# Tuning an antibody Fv against YjiE

The target is YjiE, a helix-turn-helix transcriptional regulator from Pseudomonadota.

Target sequence: MNFSWLDDFLALDSTGNFSRAAEMRHMTQPAFGRRIKSLEEWIGTELFDRSTHPIRLTVAGEWFRTTATELLEQIAKVPGEARRIAQATSSSLPFAATHALSFTFLPGWLQKFDALTTGGT

Starting design: VH: EVQLVESGGGLVQPGGSLRLSCAASGFTSSNDTIHWVRQAPGKGLEWVASIYPSDGDSYYADSVKGRFTISADTSKNTAYLQMNSLRAEDTAVYYCARYHLTVEQYGLRLHGYWGQGTLVTVSS VL: DIQMTQSPSSLSASVGDRVTITCRASQSISLYLAWYQQKPGKAPKLLIYSAYSLQSGVPSRFSGSRSGTDFTLTISSLQPEDFATYYCQQNFLYGQLGTFGQGTKVEIK

Modelled complex:
């Protein structure tokens, strides 16, 4: 999975139009269409109903929109959660220090996940 | 700095017609949109119509379908709202807004500008 | 058209208060939700777009949140310049600017 496909999905979902979505994503319409098709192949089903104007989501597409939104919301929380854990471990909070040890692997996992979300150039 | 200037407001009798204009900076992207939003005295905001000036795709609120027509002339960088069969309930300040939508780092980004509004009064 | 139900219709608050305004969409609109501030005689001002994102120049005391079709605008510590009317709006699904909530007037107590 390429996380830049989430931006492609949002562009097509918000515009309902391949030409406008391709322009928003700074590529040709055929190139954009192939990226959407690659996302759909990775998912294993079509996410967009191309028979309508504007183009609309399939039932699977509606599920994916919800899932992608929740994933992006969790990604948006990552810097704040990591900072709060670091502050708790740096202050005199014995209970919080115990819980922070339970999350010692999070910085590495979060950095790895962040690299995946920013790698699409 | 983008400037939006509405014009064409005024007093008109019920059943009459009026054309509003919104002069804007150039329309350079297929994702540029122009919108009309109105506000009756002492009331809330009501979306009226939207257009993509690049190809003329347009959308209307149910309250104005069949009576109002939004259009754009990209050579003049101007959008229009033709209002026909006006009613007393169409009395409002009409705002023009221009938006540009982008996708940036897994999110939508909205760049928007609003005019100061033009008053339309529909009264005998 | 999607219906946006906003509550409360008005509230009275003092400087320094935490203010919460809610908005419910009649169907799923994902993150396609904006919050606006309007002062008398002025055009609306965009505060928050995509449910969470602060527009440039908007103070950090403003924040947005979402739970399904329920959206919340929070002002963490009300300032004198925040007495205004606030609107939610569904925006930019299929090129439409979408419907507004009916507004919430925030008044000086």
């Amino acid at each position: 999975m390429n996380f830049s496909w989430l931006d492609d999905f949002l562009a097509l979902d918000s515009t309902g139009n391949f030409s406008r979505a391709a322009e928003m994503r700074h590529m040709t319409q055929p190139a954009f269409g192939r990226r959407i098709k690659s996302l759909e192949e990775w998912i294993g089903t079509e996410l967009f109903d191309r028979s309508t104007h504007p183009i609309r989501l399939t039932v699977a597409g509606e599920w994916f929109r919800t899932t992608a939104t929740e994933l992006l919301e969790q990604i948006a929380k990552v810097p704040g959660e990591a900072r709060r854990i670091a502050q708790a471990t740096s202050s005199s909070l014995p209970f919080a220090a115990t819980h922070a040890l339970s999350f010692t692997f999070l910085p590495g996992w979060l950095q790895k996940f962040d690299a995946l979300t920013t790698g699409g150039t | 700095e983008v400037q939006l200037v509405e014009s064409g407001g005024g007093l008109v009798q019920p059943g009459g017609s009026l054309r509003l204009s919104c002069a804007a900076s150039g329309f350079t992207s297929s994702n540029d949109t122009i919108h009309w939003v109105r506000q009756a005295p002492g009331k809330g905001l009501e979306w009226v119509a939207s257009i993509y000036p690049s190809d003329g795709d347009s959308y209307y609120a149910d309250s104005v379908k069949g009576r109002f027509t939004i259009s754009a002339d990209t050579s003049k960088n101007t959008a229009y709202l033709q209002m026909n069969s006006l009613r007393a309930e169409d009395t409002a300040v009409y705002y023009c807004a221009r938006y540009h939508l982008t996708v940036e780092q897994y999110g939508l980004r909205l760049h928007g500008y609003w005019g100061q509004g033009t008053l339309v009064t529909v009264s005998s | 058209d999607i219906q946006m139900t906003q509550s409360p219709s008005s509230l009275s608050a003092s400087v320094g208060d935490r203010v919460t305004i809610t908005c419910r969409a009649s169907q799923s609109i994902s993150l396609y939700l904006a919050w606006y501030q309007q002062k008398p005689g002025k055009a609306p001002k965009l505060l928050i777009y995509s449910a969470y994102s602060l527009q440039s120049g908007v103070p950090s005391r403003f924040s947005g949140s979402r739970s399904g079709t329920d959206f919340t605008l929070t002002i963490s510590s009300l300032q004198p310049e925040d007495f205004a009317t606030y609107y939610c709006q569904q925006n930019f699904l299929y090129g439409q600017l979408g419907t507004f909530g009916q507004g919430t007037k925030v008044e000086i107590k």

In the starting design, heavy Tyr52, Asp55 and Asp57 gather around the target's Arg20, while CDR-H3 lies across the target's Asp7, Leu10, Ala11, Ser14 and Met24. The light chain reaches target Asp13, Arg65, Thr69 and the loop holding Pro54 and Arg56.

All structures and effects here are computed, with none measured. Each step mutates the parent, the best design so far. Numbering runs sequentially along each chain, and residues not marked heavy or light belong to the target.

## Step 1: heavy D57S

Heavy Asp57 in CDR-H2 packs against Arg20 and forms a salt bridge with it. What happens with serine?

Prediction: The mutation is predicted to weaken binding. The variant has no reliable pose, but losing the negative charge beside Arg20 is a plausible cause.

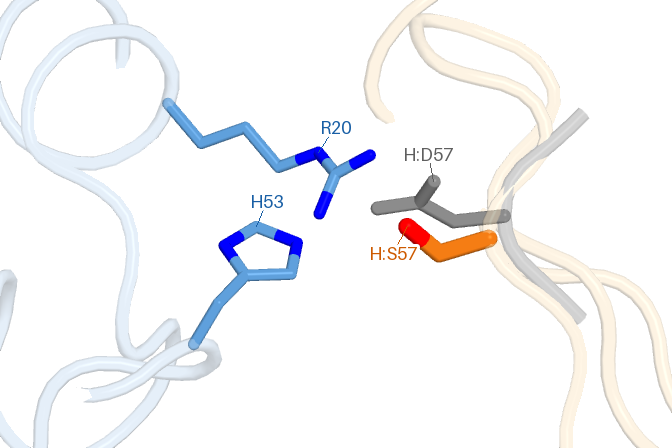
Heavy D57S, laid onto the parent's pose near Arg20 and His53, with the old side chain gray, the new one orange and target residues blue. Only one of the repeated predictions is pictured each time, with dashes for its possible hydrogen bonds; some don't hold up in repeat predictions, and the text doesn't count them.

## Step 2: heavy T28Y and V103I

Heavy Thr28 in CDR-H1 has no steady contact, while heavy Val103 in CDR-H3 packs against Asp7, Leu10, Ala11 and Met24. What does enlarging both do?

Prediction: Computed binding is essentially unchanged, so the parent stays. Heavy Tyr28 finds no lasting partner, and heavy Ile103 covers the same patch as valine.

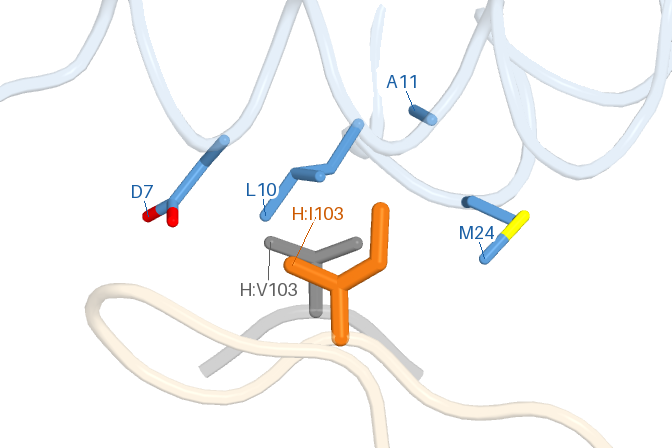
Heavy V103I with Asp7, Leu10, Ala11 and Met24.

## Step 3: heavy D55T

Heavy Asp55 in CDR-H2 also forms a salt bridge with Arg20. How does threonine compare?

Prediction: No real change in binding is expected, and the parent stays. Heavy Thr55 only grazes Ser19 and Arg20, suggesting that this aspartate matters less than heavy Asp57.

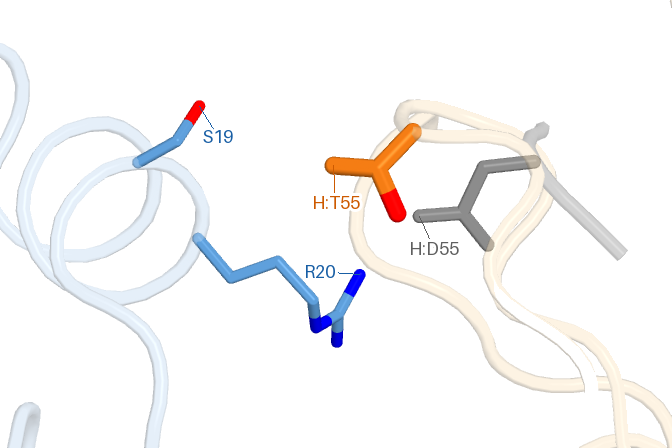
Heavy D55T with Ser19 and Arg20.

## Step 4: light S30G

Light Ser30 in CDR-L1 rests against Arg65. What follows from removing its side chain?

Prediction: This is predicted to strengthen binding greatly, and the variant becomes the parent. Light Gly30 merely brushes Arg65 and Thr69, but light Tyr94 gains hydrogen bonds to Arg65 and the Asp13 backbone, and heavy Asp57 gains one to His53. Glycine's small size or flexibility may let the loops settle better.

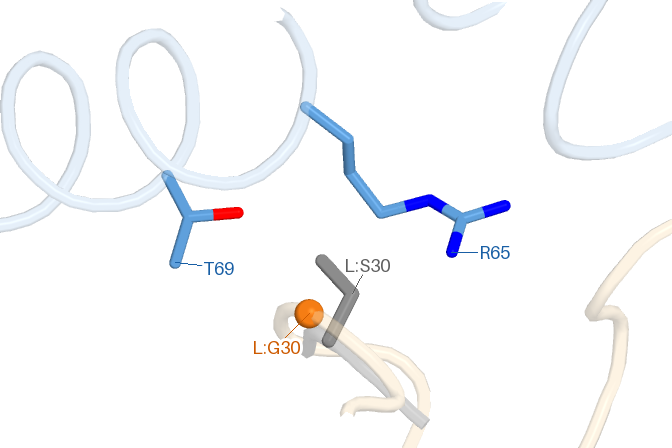
Light S30G with Arg65 and Thr69.

## Step 5: light L93I

Light Leu93 in CDR-L3 makes glancing contact with Asp13 and Arg65. What does its isomer do?

Prediction: Modelled binding stays level, and the parent is kept. Light Ile93 packs against Arg65, perhaps offset by heavy Ser30 and Asn31 losing hydrogen bonds to Glu23 and Arg20.

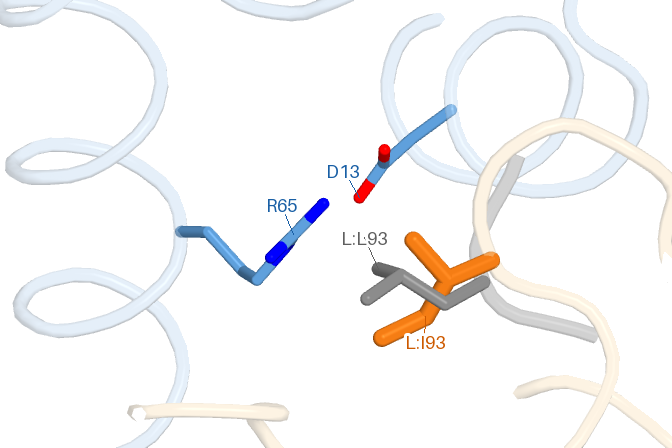
Light L93I with Asp13 and Arg65.

## Step 6: heavy V103F and light L31H

Heavy Val103 covers Asp7, Leu10, Ala11 and Met24, and light Leu31 in CDR-L1 packs against Thr69 and Glu73. How do rings fare at both?

Prediction: Together they are predicted to weaken binding. The pose shifts: heavy Phe103 loses Leu10, light His31 hydrogen-bonds to Asp13 and Arg65, and heavy-chain bonds to Arg20, Glu23 and His53 disappear. Either mutation could be responsible.

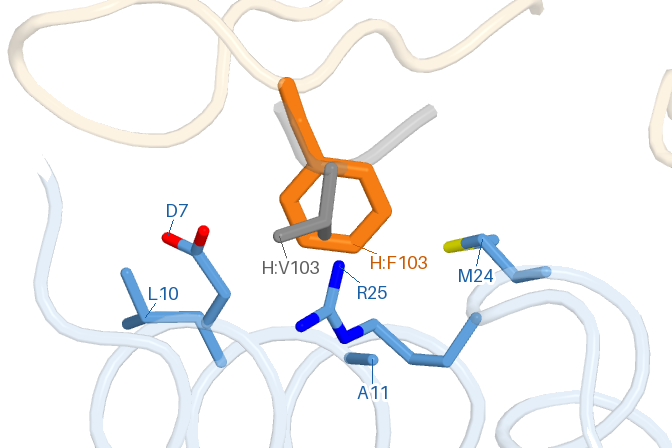
Heavy V103F with Asp7, Leu10, Ala11, Met24 and Arg25.

## Step 7: light G30I

Light Gly30 sits at the edge of Arg65 and Thr69. What does a branched hydrophobic side chain do here?

Prediction: A large loss of binding is predicted. Light Ile30 scarcely reaches Thr66, and the hydrogen bonds from light Tyr94 to Asp13 and heavy Asp57 to His53 vanish. Glycine, serine and isoleucine together suggest that this position favors minimal bulk.

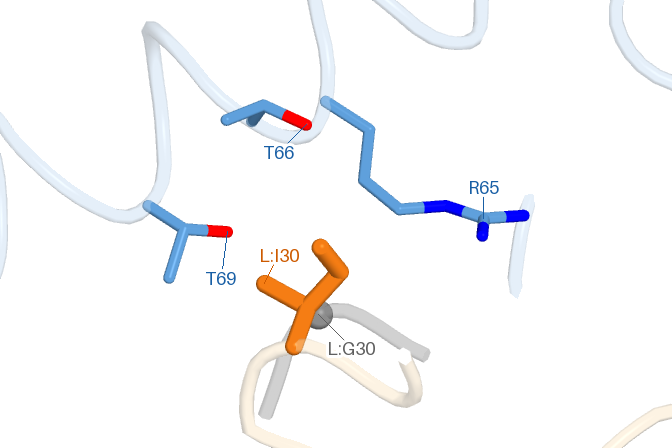
Light G30I with Arg65, Thr66 and Thr69.

## Step 8: heavy D55T and L101F

Heavy Asp55 pairs with Arg20, and heavy Leu101 in CDR-H3 packs against Met24. What happens when they become threonine and phenylalanine?

Prediction: The pair is expected to weaken binding sharply, and no dependable pose emerges. Heavy D55T was neutral on the earlier parent, so crowding by phenylalanine is the suspect, though it is never tested alone.

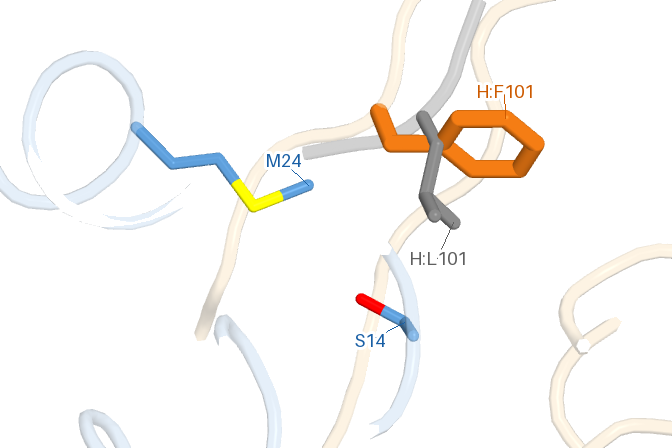
Heavy L101F with Ser14 and Met24.

## Step 9: heavy L108I

Heavy Leu108 in CDR-H3 lies against Ser14. Does moving its branch point matter?

Prediction: Isoleucine is predicted to weaken binding. It only skims Leu10 and Ser14, and heavy Ser30 and Asn31 lose hydrogen bonds. Branching nearer the backbone probably fills this space less well.

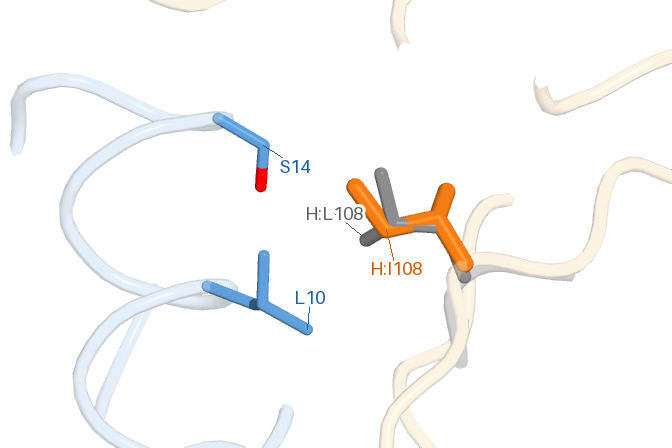
Heavy L108I with Leu10 and Ser14.

## Step 10: light S28Y

Light Ser28 in CDR-L1 lightly touches Arg65 and Thr66. What does tyrosine change?

Prediction: Expected binding holds steady, so the parent remains. The ring packs against both residues, but extra contact here apparently adds little.

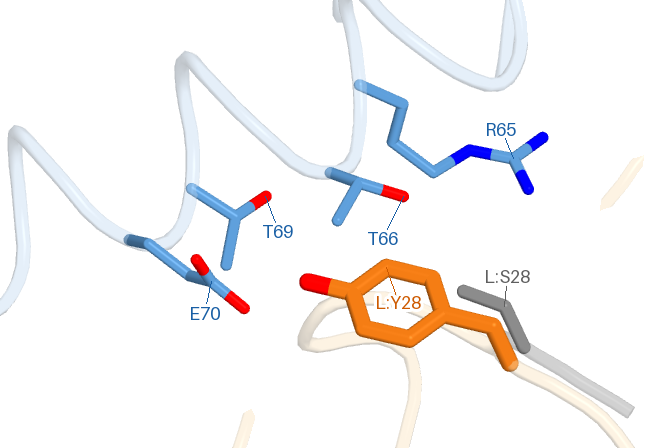
Light S28Y with Arg65, Thr66, Thr69 and Glu70.

## Step 11: light L31R

Light Leu31 packs against Thr69 and Glu73. How does a positive side chain fare?

Prediction: Weaker binding is predicted. Light Arg31 packs against Thr69, Leu72 and Glu73 without forming a salt bridge, so its charge may be poorly compensated.

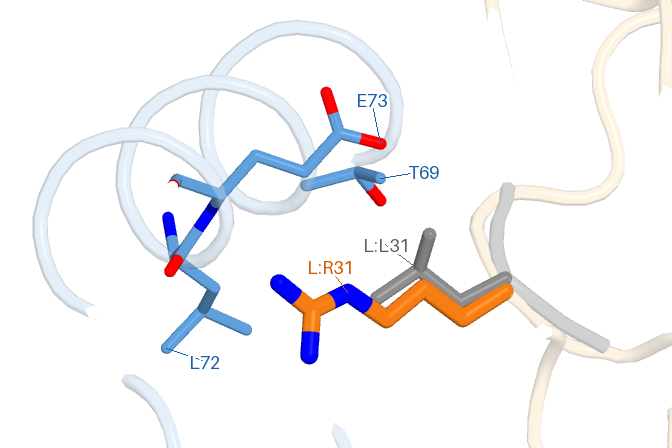
Light L31R with Thr69, Leu72 and Glu73.

## Step 12: heavy Y52E

Heavy Tyr52 in CDR-H2 lies against Arg20. What does trading its ring for a negative charge do?

Prediction: The trade is predicted to weaken binding. Heavy Glu52 does form a salt bridge with Arg20, but heavy Ser30 and Asn31 lose their hydrogen bonds. With two aspartates already nearby, a flat ring probably serves Arg20 better than another acid.

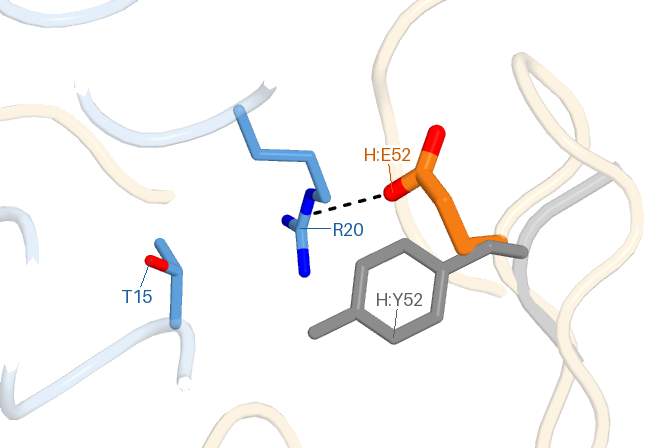
Heavy Y52E with Thr15 and Arg20.

## Step 13: heavy G107Q and light L93I

Heavy Gly107 in CDR-H3 grazes Asp7 and Leu10, as light Leu93 does Asp13 and Arg65. What comes of changing both?

Prediction: The combination is predicted to strengthen binding and becomes the parent. Heavy Gln107 packs against Trp109, heavy Gln105 hydrogen-bonds to the Gly108 backbone, and light Tyr32 gains Leu10. Light Ile93 makes little contact and was neutral alone on the same parent, so glutamine's reach likely drives the gain.

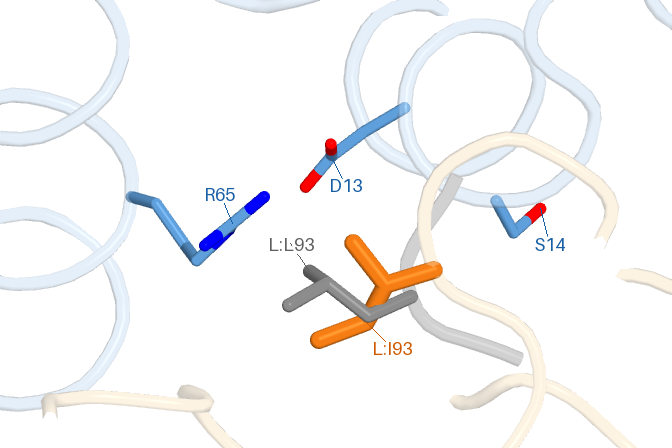
Light L93I with Asp13, Ser14 and Arg65.

## Step 14: heavy T33S

Heavy Thr33 in CDR-H1 makes no steady target contact. What does removing its methyl group do?

Prediction: Stronger binding is predicted, making this the new parent. Heavy Ser33 has no steady contact either. Light Tyr32 gains Ser14 while heavy Gln105 loses its bond to Gly108, which does not clearly explain the gain.

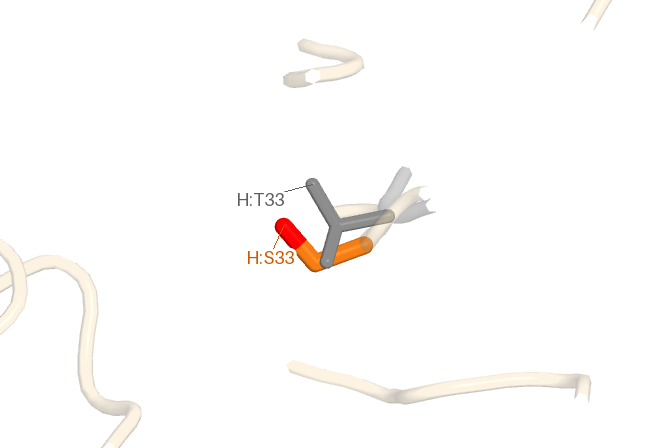
Heavy T33S, with no target residue close enough to draw.

## Step 15: heavy S54R

Heavy Ser54 in CDR-H2 just brushes Arg20. What is the effect of arginine?

Prediction: Computed binding hardly moves, and the parent is retained. Heavy Arg54 hydrogen-bonds to Ser19 and forms a salt bridge with Glu23, gains perhaps cancelled by the cost of shedding water.

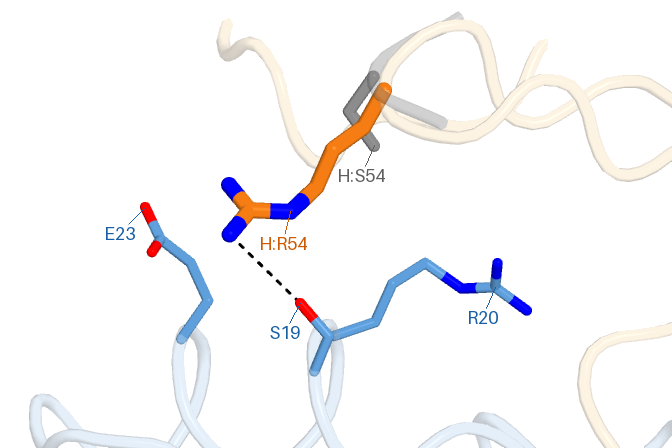
Heavy S54R with Ser19, Arg20 and Glu23.

## Step 16: heavy Y52E and light Y32F

Heavy Tyr52 packs against Arg20. Light Tyr32 in CDR-L1 contacts Leu10, Asp13, Ser14 and Arg65 and hydrogen-bonds to Asp13. How does replacing both tyrosines turn out?

Prediction: This is predicted to weaken binding greatly. Heavy Glu52 touches Arg20 without a salt bridge, and light Phe32 loses the Asp13 bond and the Arg65 contact. Heavy Y52E was already unfavorable on an earlier parent, and the missing hydroxyl may deepen the loss.

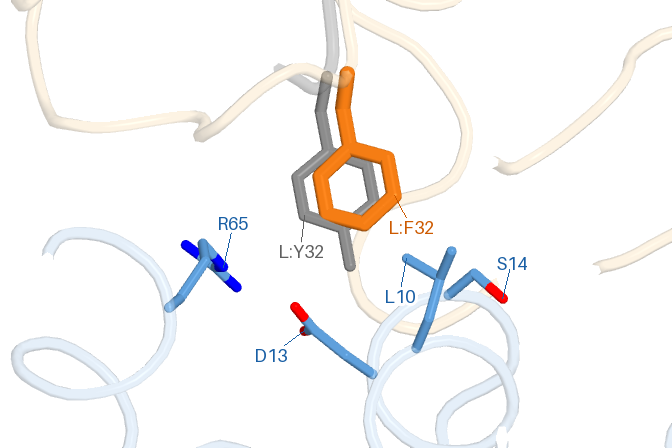
Light Y32F with Leu10, Asp13, Ser14 and Arg65.

## Step 17: light L31Y

Light Leu31 packs against Thr69 in this parent. How does tyrosine compare?

Prediction: Much weaker binding is expected. Light Tyr31 still meets Thr69, but light Tyr32 loses Ser14 and light Tyr94 loses its bond to the Leu57 backbone. The ring may displace its neighbors, and every replacement tried here is bulkier or more polar than leucine.

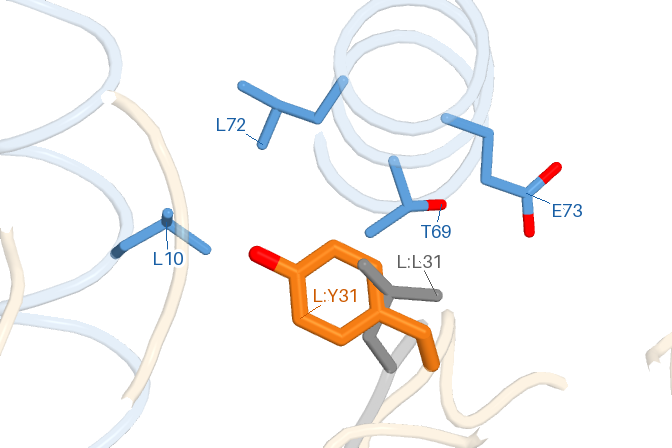
Light L31Y with Leu10, Thr69, Leu72 and Glu73.

## The final design

The best design comes from step 14 and carries light S30G and L93I with heavy G107Q and T33S. It has a confidently modelled interface and is predicted to bind far more strongly than the start.

Final design: VH: EVQLVESGGGLVQPGGSLRLSCAASGFTSSNDSIHWVRQAPGKGLEWVASIYPSDGDSYYADSVKGRFTISADTSKNTAYLQMNSLRAEDTAVYYCARYHLTVEQYQLRLHGYWGQGTLVTVSS VL: DIQMTQSPSSLSASVGDRVTITCRASQSIGLYLAWYQQKPGKAPKLLIYSAYSLQSGVPSRFSGSRSGTDFTLTISSLQPEDFATYYCQQNFIYGQLGTFGQGTKVEIK

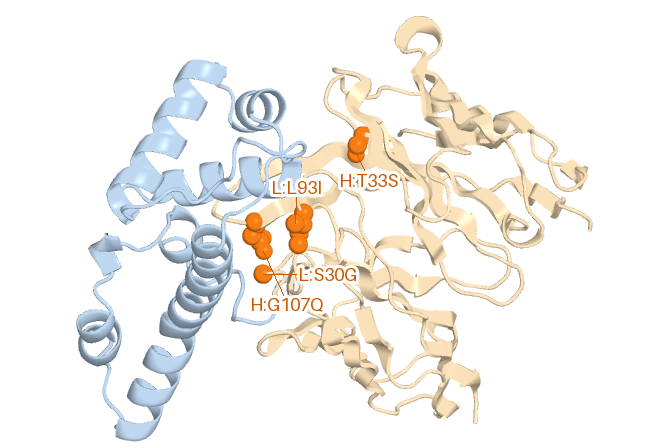
The final complex, with the target pale blue, the binder pale orange and side chains that differ from the start as orange spheres.

## What YjiE wants from a binder

Around Arg20, the predictions favor an aspartate at heavy 57 and a tyrosine at heavy 52, with more freedom at heavy 54 and 55. Along the surface of Leu10, Ser14 and Met24, they favor aliphatic side chains: leucine at heavy 101 and 108, and valine or isoleucine at heavy 103. Glutamine at heavy 107 and serine at heavy 33 belong to the favored set too.

On the light chain, they favor glycine at 30, leucine at 31 against Thr69, and probably tyrosine at 32 to bond with Asp13. Light Tyr94, never mutated, ties Asp13 to the Pro54–Leu57 loop.

The predictions argue against bulk at light 30, rings or positive charge at light 31, an acid at heavy 52, isoleucine at heavy 108 and, less certainly, phenylalanine at heavy 101 or 103. New salt bridges alone bring no predicted gain.